# Redesigning a nanobody loop by loop against a NifU-type scaffold domain

The target is the NifU N-terminal domain-containing protein of the NIF iron-sulfur cluster assembly system, from unclassified Pelagibacteraceae. Proteins of this family act as scaffolds on which iron-sulfur clusters are built. The binder is a nanobody, a single antibody domain that reaches its target mainly through three loops, CDR1, CDR2 and CDR3.

The site poses a mixed chemical problem. A greasy strip lies beside charged side chains and exposed backbone, so a binder must bury hydrophobic surface without stranding polar groups.

Target sequence: MDLDIIKIASDTTNNKILKDYTHRSKYKNKTCGDIIEMRVNIKKNIIQDIGYQTKSCVYCQASASLISHKLIKKSKNKVNYLLKNLIDYFENEIKPLPKNLNKFNKLFNKKNISRKNCVLMPLIALKKLSIDE

Starting nanobody: QVQLQESGGGLVQPGGSLRLSCAASGDVSSIQVVGWYRQSPGKQRELVATIMGASETEHVYSVKGRFTISRENAKNAWYLQMNSLKPEDTGVYYCHAFARFSTFSWGQGTQVTVSS

A model of the two together, with the target as the first chain:
């Protein structure tokens, strides 16, 4: 495991119960029973805050931490951008991630292919929110 | 909740060896990753090595070939074998456990001093 993954997962700033939310989803990984809930507050097309709670592996926890930091105070349109780039990159790895997503390289790479389902859990939960519609 | 207790620190001459131990109690089945960290005088705590599961290990460049993290399955214990110790390895060494519940625990630390 890359040493940066546990450093990222240890940033629990957004691992919290967000009471003031407009969107909420849960996702359970059927293979291992890991769970993530994501709550998002969107106001005027801007993501005001994100809270997640999870019982999951370190890869999922690192992924949720990075995603929440990347999206808070950004346009909701960034959700679809993030979903497309990170899911496609991890599955295809045809070209490097865009420079503004380079912090995700330690987590979204072929060395972590055996952990793909853990890494993708927060993205699946995020997609279920239907924010980008 | 997981409780961690380090042991095995002490004073050793340059080139010497020490073996640090980390014993876990409580909800030990929730532990996914154990790490050793160190804090040198006047510096921030830094990661030294990690182990996930039985044998998936990683070490920082400055200790590769000299330090080895390992796990003893039967005792819920983890070790840091430290060989070829240098004065710059001096510091307080902490065990860290990362669990499935987005929680982690620190031990109280064990002092390692490498000096003539």

Numbering runs sequentially along each chain and does not follow an antibody scheme. On the target, L3, I6, A9 and V58 supply most of the grease, D34, K55 and R115 supply charge, and N15 and Q61 are polar. In the starting model, the nanobody's V33, L47, T50 and F98 covered the greasy part, while Q32, E56, R100 and S102 made polar contacts.

The structures, contacts and binding effects described here are all computed, and only experiments could confirm them. Each design was compared with the best one so far, called the reference.

## F to P at position 104

F104 sits near the end of CDR3. In the starting model it made only slight contact with the target's S10 and T12. The mutation to proline was computed to be unfavorable, so F104 stayed. The model gave no reliable placement for the new loop, leaving no new contacts to read. A likely reason is the loss of the broad aromatic ring.

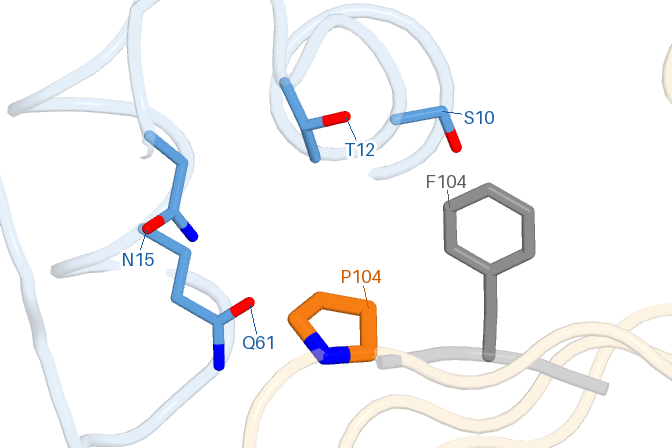
F to P at position 104, with the old side chain in gray, the new one in orange and target residues S10, T12, N15 and Q61 in blue. Only one of the repeated predictions is pictured each time, with dashes for its possible hydrogen bonds; only those that persist from model to model count as bonds in the text.

## M to S at position 52 and A to S at position 54

Both residues belong to CDR2. M52 lay at the edge of the target's M1, V58, Y59 and R115, touching them lightly, and A54 had no steady contact. Together the two serines were computed to be unfavorable, and the reference was kept. Again the binding pose was too uncertain to interpret. Serine is shorter and more polar than methionine, which may have weakened the greasy edge, though the pair does not show which mutation mattered.

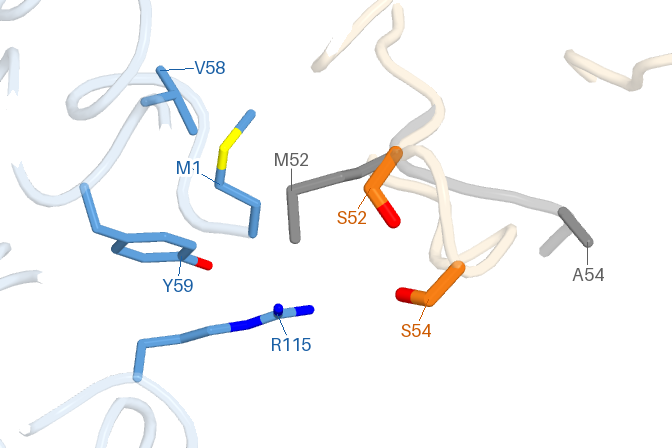
M to S at position 52 and A to S at position 54, laid onto the earlier design's pose, with target residues M1, V58, Y59 and R115.

## F to R at position 98 and R to K at position 100

These CDR3 residues did different jobs. F98 packed against the target's I6, A9, V58 and Q61. R100 formed a salt bridge with D34, and its backbone hydrogen-bonded to S56 and Q61. The double mutation was computed to be strongly unfavorable, and neither change was kept. No dependable pose emerged. Since lysine keeps the positive charge at position 100, the more suspect change is the charged arginine placed where F98 had met a largely greasy surface, but the two were never separated.

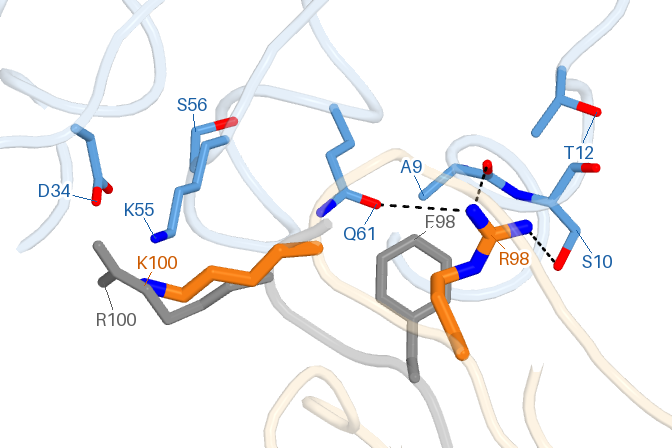
F to R at position 98 and R to K at position 100, with target residues A9, S10, T12, D34, K55, S56 and Q61.

## M to S at position 52 and A to V at position 99

This design paired the CDR2 serine with a change in CDR3. M52 had its light contacts with M1, V58, Y59 and R115, and A99 hydrogen-bonded to the target's Q61 through its backbone. The combination was computed to be strongly unfavorable and was dropped. The modelled complex was too unsure to show what replaced those contacts. Valine's extra bulk may have disturbed the loop, but the serine could equally have contributed.

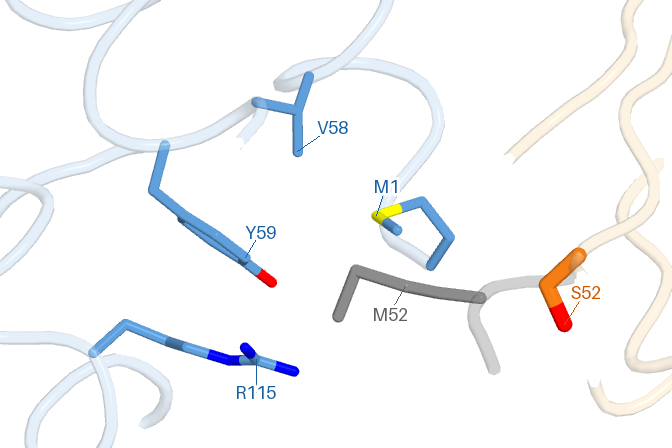
M to S at position 52, with target residues M1, V58, Y59 and R115.

## R to P at position 100 and S to F at position 102

Here two polar CDR3 residues were replaced. R100 held the salt bridge with D34 and the backbone hydrogen bonds to S56 and Q61. The side chain of S102 hydrogen-bonded to N15, Q61 and the backbone of T54. The pair was computed to be unfavorable, leaving the reference as it was. With no trustworthy pose, the new contacts are unknown. One plausible cause is size: phenylalanine is a large, greasy replacement for a small serine in polar surroundings.

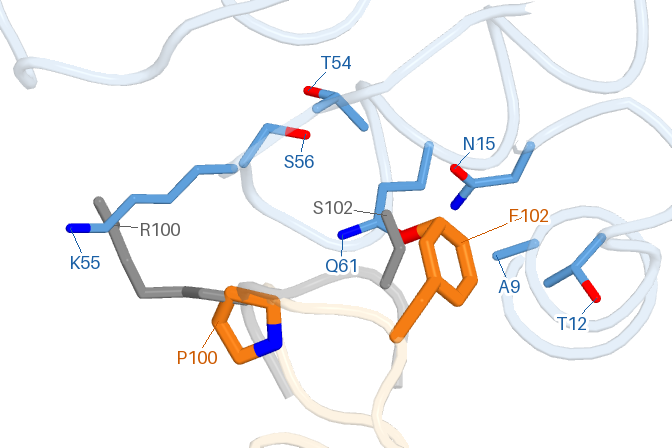
R to P at position 100 and S to F at position 102, with target residues A9, T12, N15, T54, K55, S56 and Q61.

## E to L at position 58

E58, in CDR2, packed against the target's L3. Leucine might look like a natural partner for another leucine, yet this single mutation was computed to be strongly unfavorable. E58 was retained. The model could not place the variant with confidence, and the known contact does not explain the result. At most, it suggests that the glutamate does something beyond covering L3.

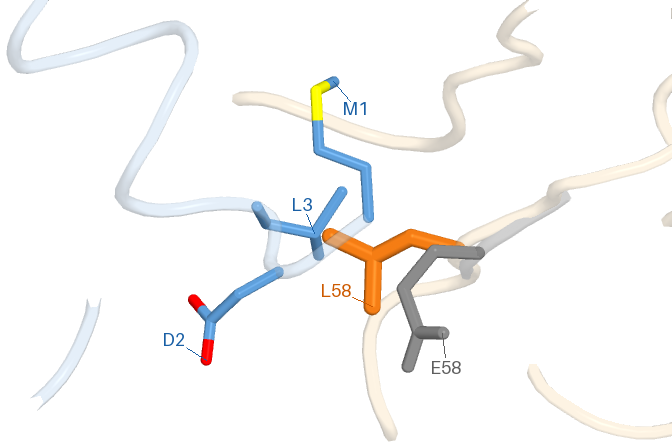
E to L at position 58, laid onto the earlier design's pose, with target residues M1, D2 and L3.

## E to P at position 58 and F to T at position 104

This design changed E58, which packed on L3, together with F104, which lightly met S10 and T12. It was computed to be strongly unfavorable, and both original residues stayed. Once more there was no settled pose. Threonine, like proline before it, removes the aromatic ring at position 104, but the change at position 58 may account for much of the loss.

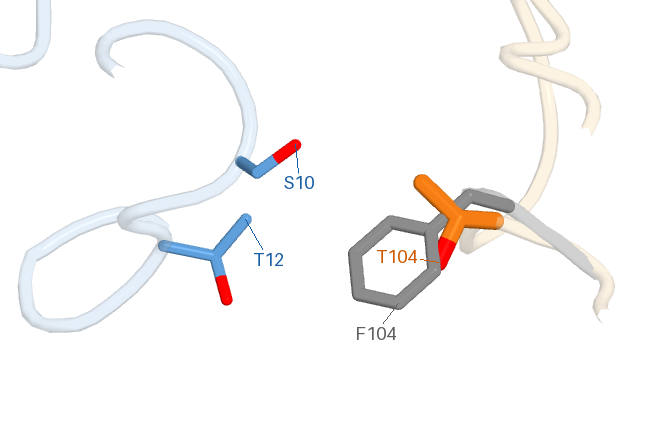
F to T at position 104, laid onto the earlier design's pose, with target residues S10 and T12.

## Q to E at position 32 and F to M at position 101

Q32, in CDR1, used its side chain to hydrogen-bond to the backbone of the target's S56 and V58, and it also packed on C57. F101, in CDR3, packed on K55. The double mutation was computed to be neutral, neither favorable nor unfavorable to any clear degree, so it was not carried forward.

In the model, E32 kept the hydrogen bond to the V58 backbone and packed on C57 and V58, but lost the bond to S56. M101 still covered K55. R100 newly packed on S56, and F104 on S10. The replacements are similar enough in size to preserve most contacts, which fits the small net effect.

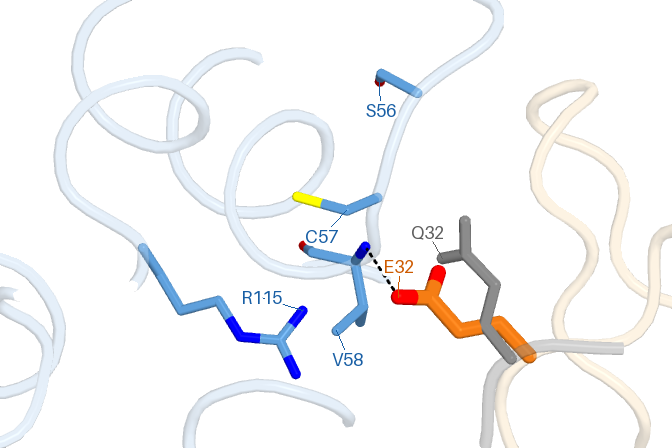
Q to E at position 32, with target residues S56, C57, V58 and R115.

## V to W at position 33 and F to A at position 98

V33, in CDR1, packed on the target's M1, I6 and V58. F98 covered I6, A9, V58 and Q61. This exchange, a larger residue at one position and a smaller one at the other, was computed to be strongly unfavorable, and the reference stood. No pose was reliable enough to reveal a rearrangement. Alanine cannot cover as much greasy surface as phenylalanine, a probable part of the problem, although the tryptophan was not tested alone.

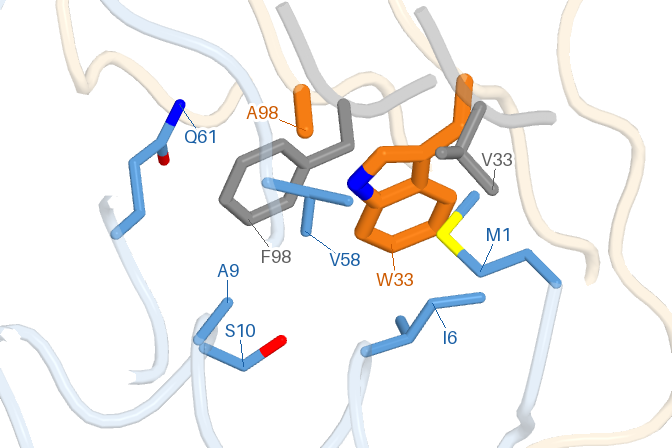
V to W at position 33 and F to A at position 98, with target residues M1, I6, A9, S10, V58 and Q61.

## M to S at position 52 and R to Y at position 100

M52 made its light contacts at the edge of M1, V58, Y59 and R115. R100 contributed the D34 salt bridge and backbone hydrogen bonds to S56 and Q61. Changed together, they were computed to be unfavorable, and neither mutation was adopted. The pose was again unclear. The smaller, more polar serine may have cost greasy contact, but this design alone cannot assign the blame.

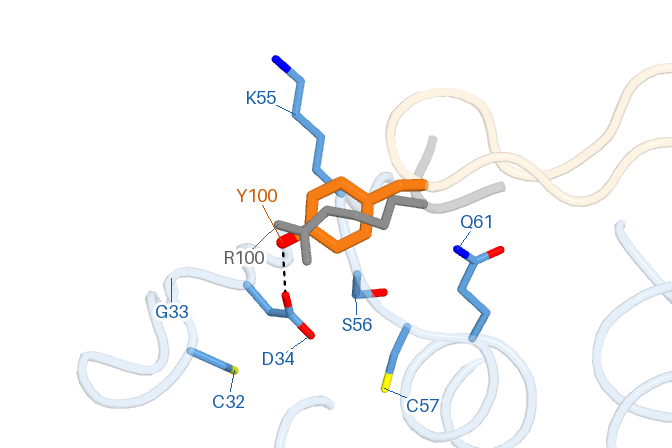
R to Y at position 100, with target residues C32, G33, D34, K55, S56, C57 and Q61.

## R to Y at position 100

This design made the tyrosine change alone, giving up the same R100 salt bridge and backbone hydrogen bonds. It was computed to be favorable, and Y100 was carried forward into the new reference.

Y100 packed on the target's K55 and S56, and Q32 gained packing on V58, while A99 lost its backbone hydrogen bond to Q61. The tyrosine's broad aromatic surface probably made up for the lost charge. The previous design differed only in having S52, so in the Y100 setting the predictions count that serine as a cost.

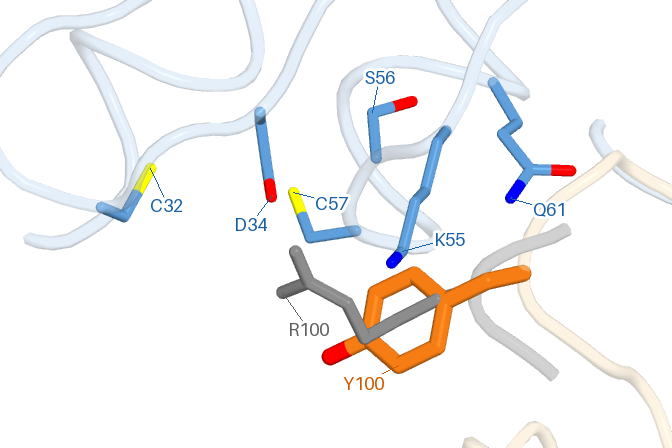
R to Y at position 100, with target residues C32, D34, K55, S56, C57 and Q61.

## F to M at position 101 and F to L at position 104

With Y100 in place, two CDR3 phenylalanines were changed. F101 packed on K55, and F104 lightly touched S10 and T12. The pair was computed to be unfavorable, so both phenylalanines remained.

M101 still packed on K55, and L104 actually packed more firmly on S10 and T12. Elsewhere, S102 lost its backbone hydrogen bond to Q61. Added contact at position 104 was evidently not enough, and the loss of aromatic character there is a possible reason.

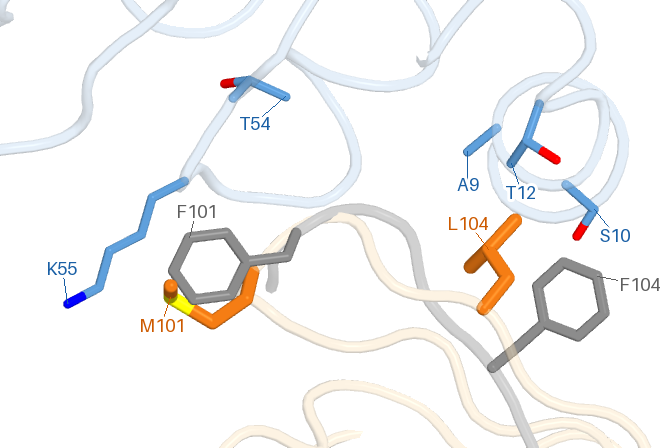
F to M at position 101 and F to L at position 104, with target residues A9, S10, T12, T54 and K55.

## F to P at position 104, with Y100 present

The proline mutation was now made in the new reference, where F104 still had only light contact with S10 and T12. It was computed to be unfavorable here too, and F104 was kept. This time the pose could be read: P104 only grazed T12, and S102 lost its backbone hydrogen bond to Q61. The missing aromatic bulk remains a reasonable explanation.

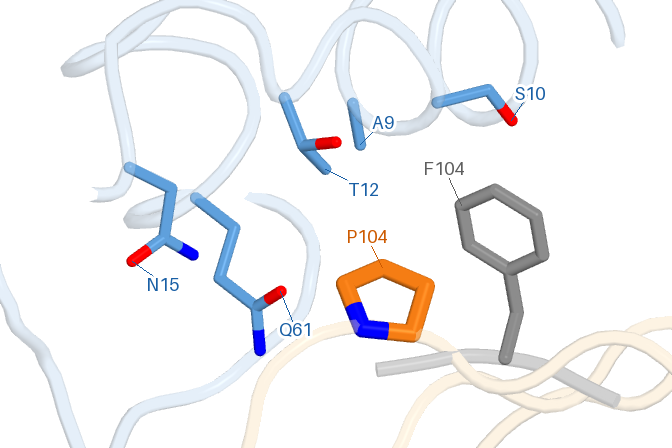
F to P at position 104, with target residues A9, S10, T12, N15 and Q61.

## F to R at position 101 and S to A at position 102

F101 packed on K55. S102 hydrogen-bonded to N15 and Q61 through its side chain, packed on N15, and made a backbone hydrogen bond to Q61. Replacing both was computed to be favorable, and R101 and A102 joined Y100 in the reference.

R101 still packed on K55 despite the like charges, and A102 packed on Q61. Y100 gained a hydrogen bond to D34, M52 packed on M1, and F98 reached C57. In exchange, Q32 lost its packing on V58 and F98 its packing on A9. The new contacts around the mutated pair may have outweighed the lost polar ones, but the two mutations' contributions cannot be separated.

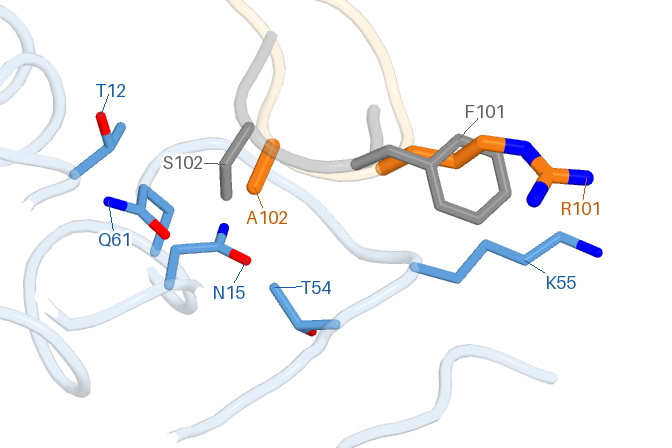
F to R at position 101 and S to A at position 102, with target residues T12, N15, T54, K55 and Q61.

## T to G at position 103

T103, also in CDR3, had no steady contact with the target. Its mutation to glycine was computed to be favorable, and G103 was carried forward.

G103 made no steady contact either, so any benefit was indirect. Y37 gained a hydrogen bond to S10, T50 packed on I6, and Y100 packed on C57. Against that, Q32 lost its hydrogen bond to the S56 backbone, E56 its salt bridge with R115, and V60 its packing on L3. Glycine's flexibility may have let the loop settle differently.

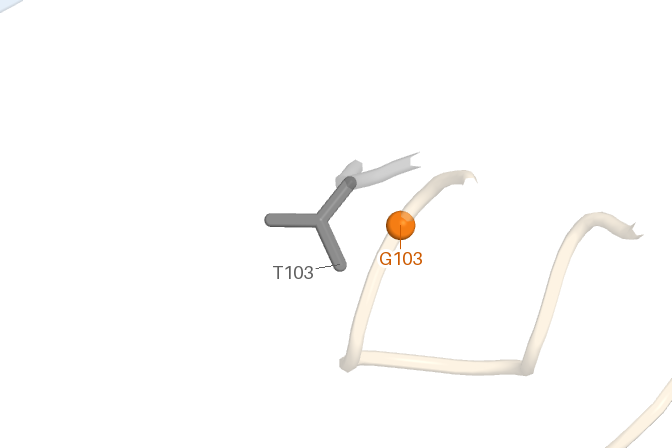
T to G at position 103, with no target residue close enough to be drawn.

## The final design

The best design carried Y100, R101, A102 and G103, and was computed to be strongly favorable relative to the starting nanobody. Confidence in its modelled interface is moderate.

Final nanobody: QVQLQESGGGLVQPGGSLRLSCAASGDVSSIQVVGWYRQSPGKQRELVATIMGASETEHVYSVKGRFTISRENAKNAWYLQMNSLKPEDTGVYYCHAFAYRAGFSWGQGTQVTVSS

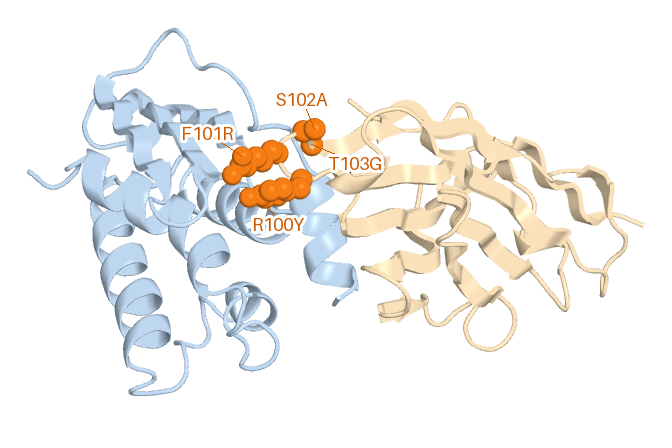
The whole final complex, with the target in pale blue, the binder in pale orange and the side chains that differ from the start as orange spheres.

## What this target wants from a binder

The predictions favor a greasy core flanked by polar contacts. In the final model, V33, L47, T50 and F98 cover much of the surface formed by the target's L3, I6 and V58. Position 98 appears to need a large aromatic residue: arginine and alanine both accompanied strongly unfavorable results, though always beside another mutation. Keeping V33 is the cautious choice, since tryptophan was tried only in a pair.

At position 104, phenylalanine is favored. Proline was unfavorable by itself in two backgrounds, while threonine and leucine failed only in combinations. In the final model F104 packs on I6, A9 and S10. Position 52 favors methionine over the smaller, polar serine, most clearly when Y100 is present. Glutamate should stay at position 58: leucine alone was strongly unfavorable, for reasons the contacts do not show.

Near D34, the predictions favor tyrosine at position 100, which combines aromatic packing with a hydrogen bond. R101 forms a salt bridge with D34 in the final model, despite lying close to K55. Its benefit was seen only together with A102, so the two are best treated as a unit. A bulky phenylalanine at position 102 is a risk, although it was tested only alongside P100. Glycine at position 103 is favored without touching the target, a reminder that a loop residue can matter through the contacts its neighbors make.